Target, a probable nicotinate-nucleotide adenylyltransferase from Bacillaceae: MKKVGILGGTFDPPHIGHLLMAEEARMQMSLDEIWWMPNYLPPHKEKVSNTSNDDRLAMVNSMVGLHESFRLCDVELRRTGPSYTADTMDVLTKRYKDIQFFFIMGEDSLETLDQWHESERLKSLVSFIVIPRPGYRRPRENVSDGITVIDAPAVDISSSDIREAVAAGNMNRFLLTKEVYHVIKERRLYDDQ

Starting design, a 63-residue minibinder: NRFSPRALRRRARLLVRGFFGTDDPRMIEVLYELLRDPRFREGRFDPEAFYLSLEREYRRLYG

Structure prediction before any mutation:
């Protein structure tokens, strides 16, 4: 049975932390593919971001292009409005009956997993791969059936901090890939004023 | 075995492609050595320290 990791996120922008999460999960859990799954961009709010769906997709596609085992999963972008992960994984598991799905998340997301929409249904559809975060305390092995905390570098990189740094003219290019940095500069993303 | 030389080189190659758009083996070895350092692999990954180390080595190789 083919093993696929789902790396969900807004990716506004995607960064080195996402890349490391994808590769660590792929290697440590022996996954065949990583599907980069951008969520639906929420309705524009005045201060969140000026990126379009095309901007985020261009950046995510450049990340997907870095490894032959990475794929774009655009299922949530094909819907209007936000998607609940349980609904998305229900669609994917019904469509791909020969795939075992693993949902990749940070430790901070694990803390709230039981509060997610239809969390028990989601747990019946997928296994979880948890990436450690600095300052969190968890057992290092399986927390429970279907949830595995991998022994990977804790990554403390945030898209919101990157957006702030770009707006301030003070962005660290080595938090981003070359192509993501290029898209941001060429399209003047995250510029304030 | 996630810290085997083979696993670390796979990560290094991915990062070099990401940062520089190349498969230059000199940069792959630089990244490989950085990823072997316990400061960067055992929950002590510090993006600023990693960035400064990488910037220094990049400047050394490419001026």
């Amino acid at each position: 049975m083919k093993k696929v990791g789902i790396l969900g996120g807004t990716f506004d922008p995607p960064h080195i932390g996402h890349l490391l999460m994808a590769e660590e999960a792929r290697m440590q859990m022996s996954l065949d593919e990583i599907w980069w799954m951008p969520n639906y961009l929420p309705p524009h709010k005045e201060k969140v971001s000026n990126t379009s769906n095309d901007d985020r997709l261009a950046m995510v596609n450049s990340m997907v292009g870095l490894h032959e085992s990475f794929r774009l999963c655009d299922v949530e972008l094909r819907r209007t409005g936000p998607s609940y992960t349980a609904d998305t994984m229900d669609v994917l598991t019904k469509r791909y009956k020969d795939i075992q799905f693993f949902f990749i998340m940070g430790e901070d997301s694990l803390e709230t997993l039981d509060q997610w929409h239809e969390s028990e249904r989601l747990k019946s559809l997928v296994s979880f791969i948890v990436i450690p975060r600095p300052g969190y305390r968890r057992p290092r092995e399986n927390v429970s059936d279907g949830i595995t905390v991998i022994d990977a570098p804790a990554v403390d990189i945030s898209s919101s901090d990157i957006r702030e740094a770009v707006a301030a003219g003070n962005m660290n290019r080595f938090l981003l890939t070359k192509e993501v940095y290029h898209v941001i500069k060429e399209r003047r993303l995250y510029d304030d004023q | 075995n996630r810290f085997s030389p083979r696993a670390l080189r796979r990560r290094a190659r991915l990062l070099v492609r990401g940062f520089f758009g190349t498969d230059d083996p000199r940069m792959i070895e630089v990244l490989y050595e950085l990823l072997r350092d316990p400061r960067f692999r055992e929950g002590r990954f510090d993006p600023e320290a990693f960035y400064l180390s990488l910037e220094r080595e990049y400047r050394r190789l490419y001026g």

The site on the target was mostly helical. Its hydrophobic residues included Ile16, Leu19, Leu20, Met27, Leu66, Phe70 and Phe174, and its charged ones Glu23, Glu24 and Arg26. The binder lay against it mainly through helix 1, with further contacts from helix 3 and the N-terminal loop. All structures and binding outcomes here were predicted by computer, not measured.

Each variant was compared with the working design, meaning the best binder so far, and mutations were carried forward only when they improved on it.

## Arg11→Ser

Arg11→Ser was predicted to be harmful. From helix 1, the arginine had rested against target Glu24 and formed a salt bridge with it, whereas serine only grazed target Glu23. Binder Phe40 picked up a contact with target Pro153, but this apparently did not make up for the lost charge pair.

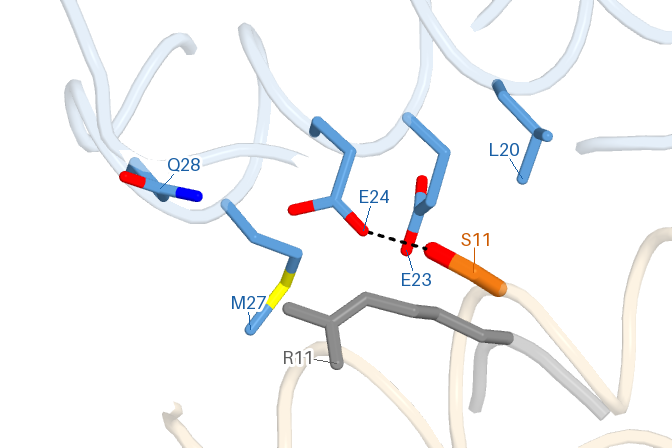
Arg11→Ser near target Glu23 and Glu24, with the old side chain in gray, the new one in orange and target residues in blue. In every panel, a dashed line is a polar contact in that particular model; the text follows the consensus of the predictions, so the two can differ.

## Glu42→His

This loop mutation was predicted to be harmless, though no improvement. Neither side chain held a steady contact with the target. Elsewhere, binder Phe45 gained a backbone hydrogen bond to target Ala154 and packing against target Val155, while binder Glu48 replaced Phe20 and Leu54 on target Phe174. Those shifts may have roughly cancelled.

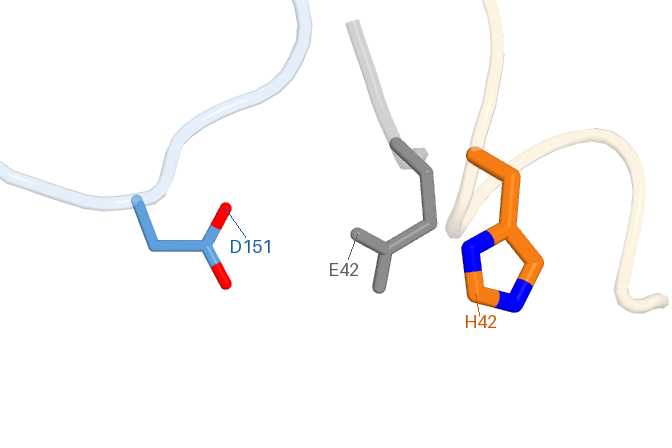
Glu42→His, shown with target Asp151.

## Leu14→Ala

With Leu14→Ala, the design was expected to be a much weaker binder. This helix 1 leucine had nestled among target Leu19, Glu23, Leu66, His67 and Phe70, and the variant could not be placed reliably on the target. Alanine's methyl group was probably too small to fill that pocket.

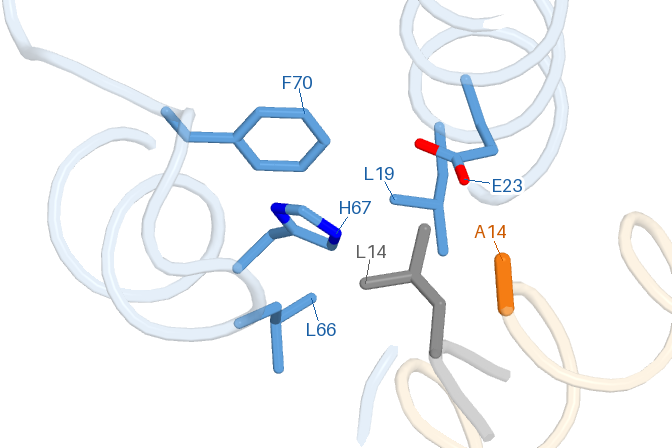
Leu14→Ala among target Leu19, Glu23, Leu66, His67 and Phe70.

## Arg17→Pro + Phe19→Ser

Together, these helix 1 mutations were predicted to be very harmful. Arg17 had lain against target Leu66 and hydrogen-bonded to its backbone, while Phe19 had touched target Ile16 and Phe174. No dependable binding mode remained. Proline can disrupt a helix and serine offers little hydrophobic surface, but their effects could not be separated here.

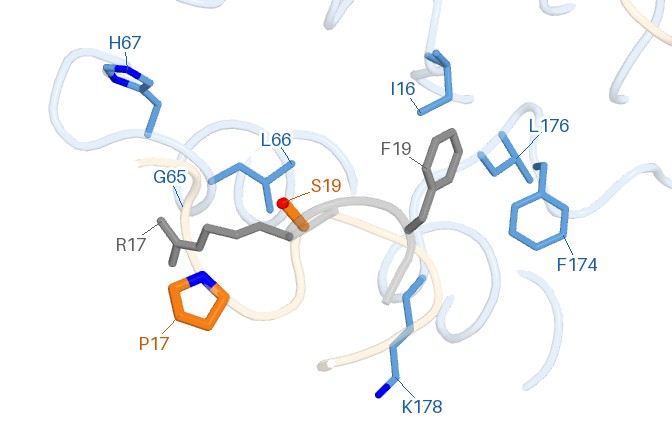
Arg17→Pro + Phe19→Ser laid onto the earlier design's pose, near target Ile16, Leu66 and Phe174.

## Arg10→His

Arg10→His was expected to bind about as well as the working design. The helix 1 arginine had leaned on target Met27 with its positive charge close to that of target Arg26. Histidine kept the Met27 contact without that pairing of like charges, while binder Phe20 lost touch with target Phe174. Any relief of repulsion brought no net gain.

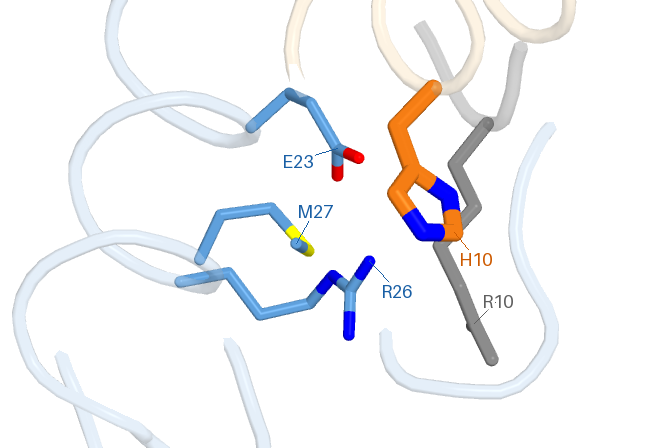
Arg10→His beside target Glu23, Arg26 and Met27.

## Arg11→Asn + Gly18→His

A far weaker binder was expected from this helix 1 pair. Arg11 had supplied the salt bridge to target Glu24, and Gly18 a backbone hydrogen bond to target Lys178. The variant's position on the target was uncertain. Asparagine lacks the charge, and histidine may have crowded a close backbone approach, so either or both could have been responsible.

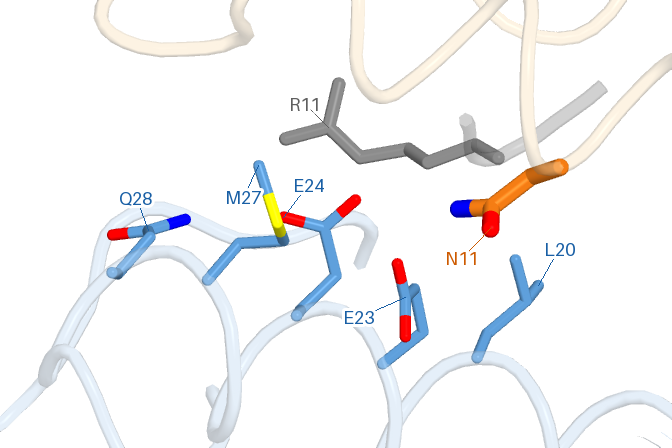
The Arg11→Asn mutation near target Leu20, Glu23 and Glu24.

## Ala7→Asp

Ala7→Asp, also in helix 1, was predicted to be neutral. Alanine had only brushed target Met27, and aspartate made fuller contact with it. Meanwhile binder Arg2 lost its packing and salt bridge with target Asp151, possibly offsetting any benefit.

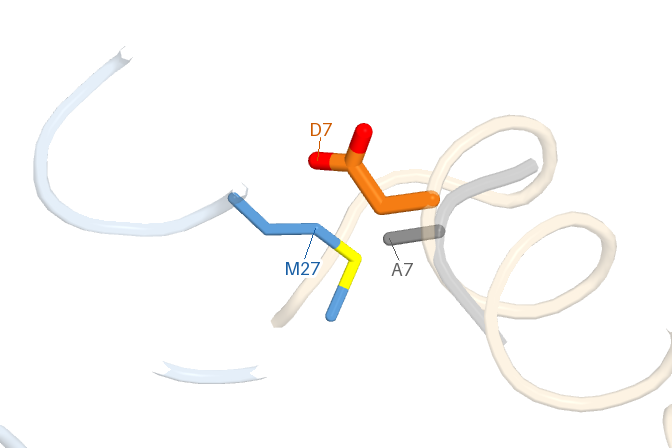
Ala7→Asp next to target Met27.

## Phe20→Pro

Phe20→Pro was predicted to be severely harmful. The helix 1 phenylalanine had rested on target Phe174, and the proline variant gave no trustworthy complex. Earlier variants had shed that same contact at no apparent cost, so backbone distortion by proline was the likelier cause.

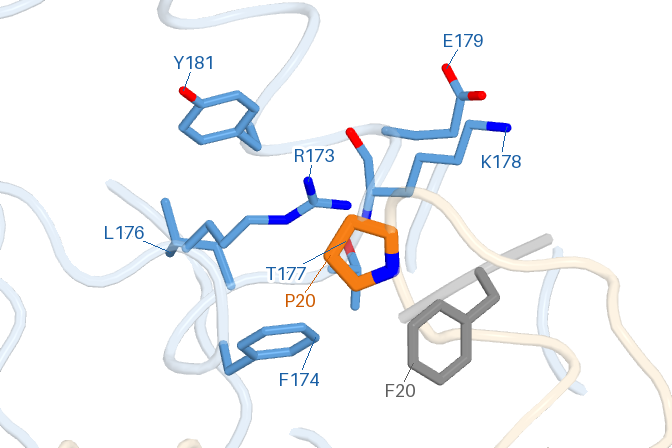
Phe20→Pro laid onto the earlier design's pose, near target Arg173, Phe174 and Lys178.

## Phe19→Leu + Phe20→Glu

This variant was expected to be neither a stronger nor a weaker binder. Leu19 preserved the contacts with target Ile16 and Phe174, suggesting that an aliphatic side chain could stand in for the ring. Position 20 traded packing on target Phe174 for a salt bridge to target Arg173. The starting sequence remained the working design.

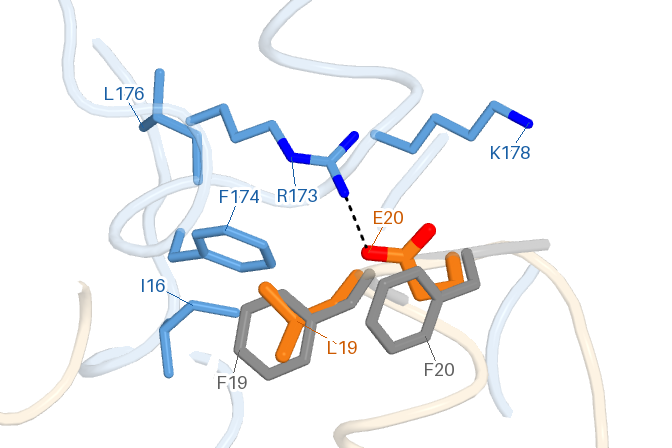
Phe19→Leu + Phe20→Glu with target Ile16, Arg173 and Phe174.

## Arg10→Ser

Arg10→Ser was predicted to be helpful and entered the working design. Serine still touched target Met27, removed the positive charge beside target Arg26, and hydrogen-bonded to target Glu23 and Arg26. Since histidine had also eased the charge conflict without helping, the new hydrogen bonds or the smaller size probably made the difference.

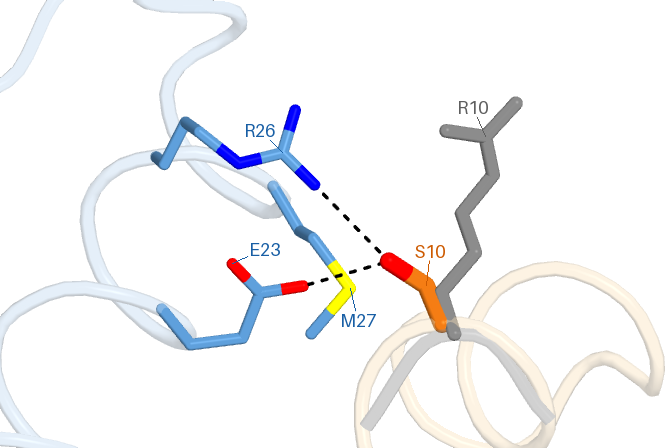
Arg10→Ser beside target Glu23, Arg26 and Met27.

## Pro47→Ile

Added to the Ser10 design, Pro47→Ile was predicted to be harmless and was not kept. In helix 3, proline had touched target Leu175, whereas isoleucine met target Val155. One hydrophobic contact seemed to substitute for another.

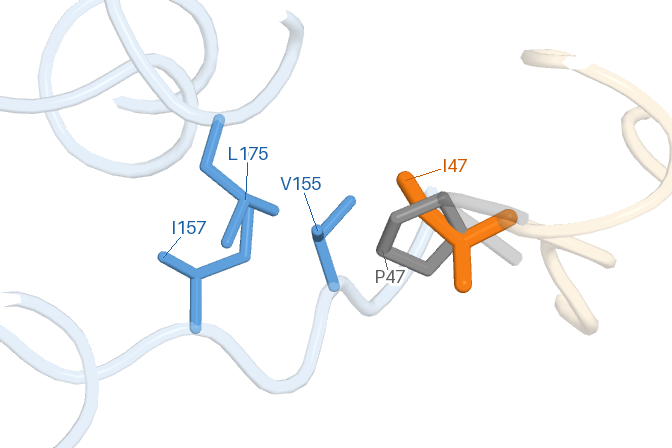
Pro47→Ile near target Val155, Ile157 and Leu175.

## Phe19→Asn

The Phe19→Asn variant was expected to be a weaker binder. Asparagine stayed against target Phe174 and hydrogen-bonded to the target backbone at Phe174 and Leu176, and binder Glu55 also reached Phe174. However, the contact with target Ile16 disappeared. Both phenylalanine and leucine had made it, which suggested that hydrophobic coverage was worth more here than added polar bonds.

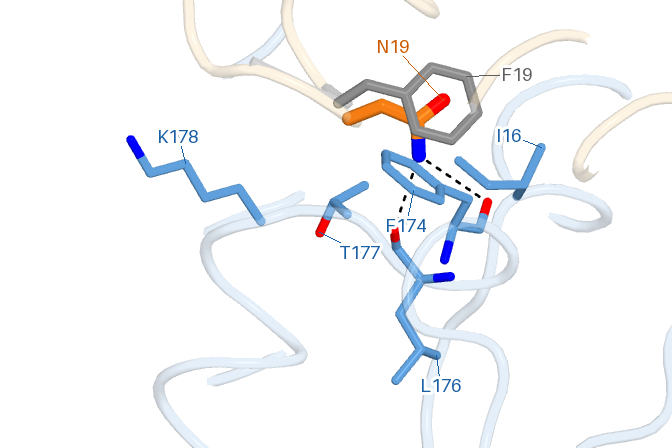
Phe19→Asn with target Ile16, Phe174 and Leu176.

## Arg17→Tyr

Little change in binding was predicted for Arg17→Tyr. Tyrosine still lay against target Leu66 but lacked arginine's hydrogen bond to its backbone, and binder Phe19 slipped off target Phe174. The hydrogen bond appeared dispensable when a large side chain maintained the packing.

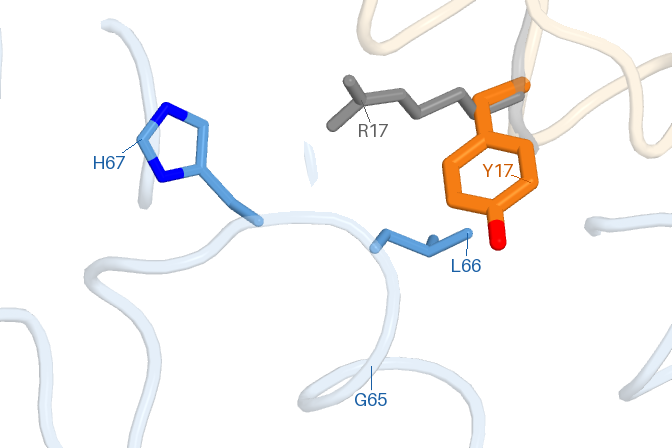
Arg17→Tyr alongside target Gly65, Leu66 and His67.

## Leu14→His

Leu14→His was predicted to be highly harmful. Where leucine had fitted between target Leu19, Leu66, Phe70 and their neighbours, histidine yielded no convincing bound arrangement. Taken with the alanine result, this implied that bulk alone was insufficient and that the pocket needed a nonpolar side chain of suitable shape.

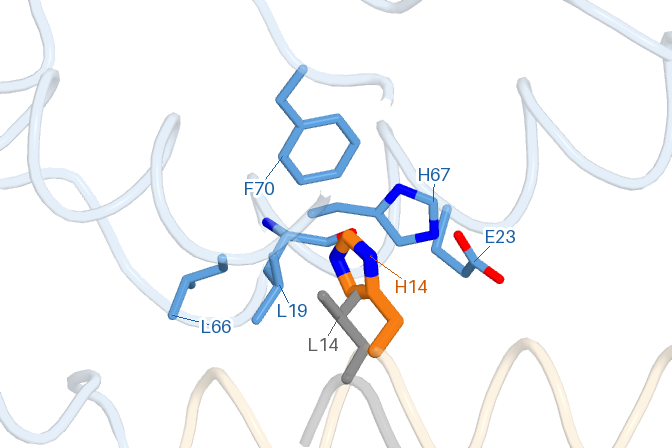
Leu14→His among target Leu19, Glu23, Leu66, His67 and Phe70.

## Leu54→Val

Leu54→Val was expected to give a stronger binder, and it joined Ser10 in the working design. By this stage the helix 3 leucine only skimmed target Phe174, and valine made no steady target contact. Binder Phe19 also lost its packing on Phe174, so the contacts did not explain the gain.

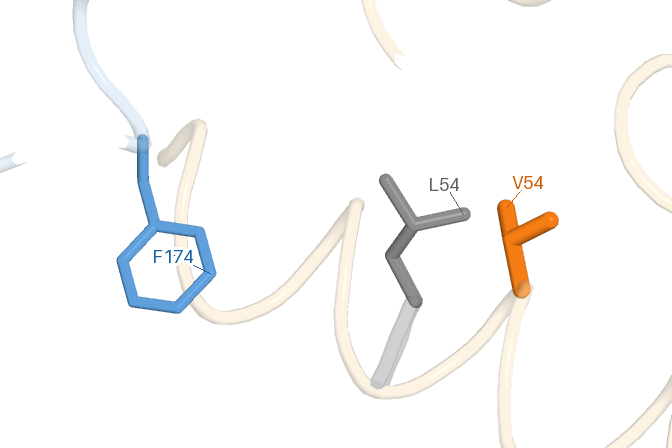
Leu54→Val near target Phe174.

## Phe3→Asn + Leu31→Ala

This pair was predicted to be helpful and was carried forward. Neither position 3, in the N-terminal loop, nor position 31, in helix 2, steadily touched the target before or after. Elsewhere, binder Arg2 switched its salt bridge from target Asp151 to Glu24, binder Arg13 gained one with target Glu68, and binder Phe19 returned to target Phe174. The benefit may have come from a shift in how the binder sat, and neither mutation could be credited alone.

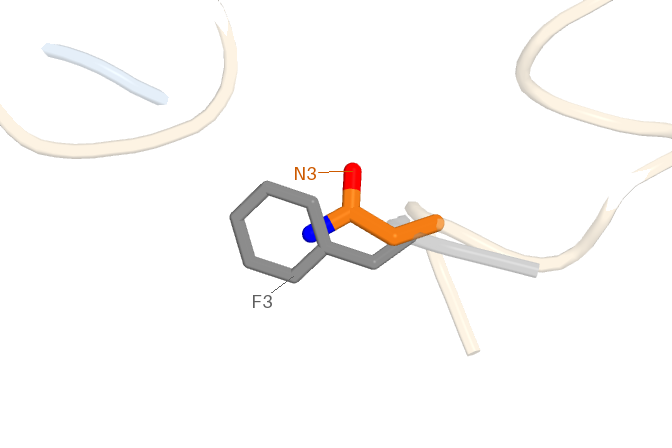
The Phe3→Asn mutation, with no target residue close enough to be drawn.

## The resulting design

The best design combined Phe3→Asn + Arg10→Ser + Leu31→Ala + Leu54→Val. It was expected to be a much stronger binder than the start, and its interface was modelled with confidence.

Final sequence: NRNSPRALRSRARLLVRGFFGTDDPRMIEVAYELLRDPRFREGRFDPEAFYLSVEREYRRLYG

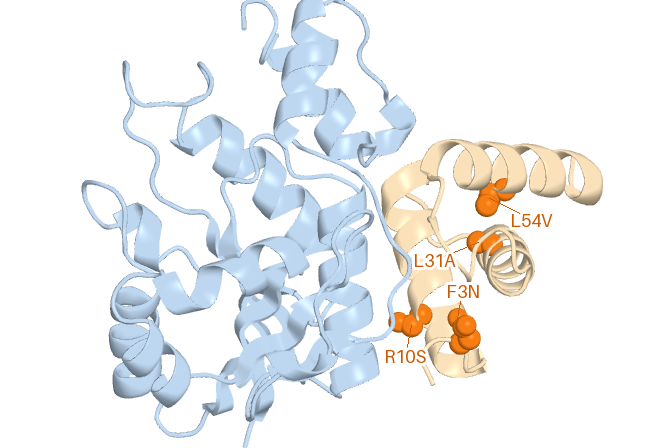
The whole final complex, with the target in pale blue, the binder in pale orange and side chains that differ from the start as orange spheres.

Overall, the predictions favored an interface carried by binder helix 1: leucine at 14 for the pocket around target Leu19, Leu66 and Phe70, a hydrophobic residue at 19 reaching target Ile16, arginine at 11 paired with target Glu24, and a small hydrogen-bonding serine at 10 beside target Glu23 and Arg26. Position 17 accepted arginine or tyrosine against target Leu66. The best design also kept Gly18 against the backbone of target Lys178, placed Arg2 and Phe45 by target Pro153, and gathered Glu48, Tyr51 and Leu52 around target Phe174, although none of these binder positions was mutated alone.

The predictions disfavored a small or polar residue at 14, a polar one at 19, losing the positive charge at 11, and proline in the contacting stretch of helix 1.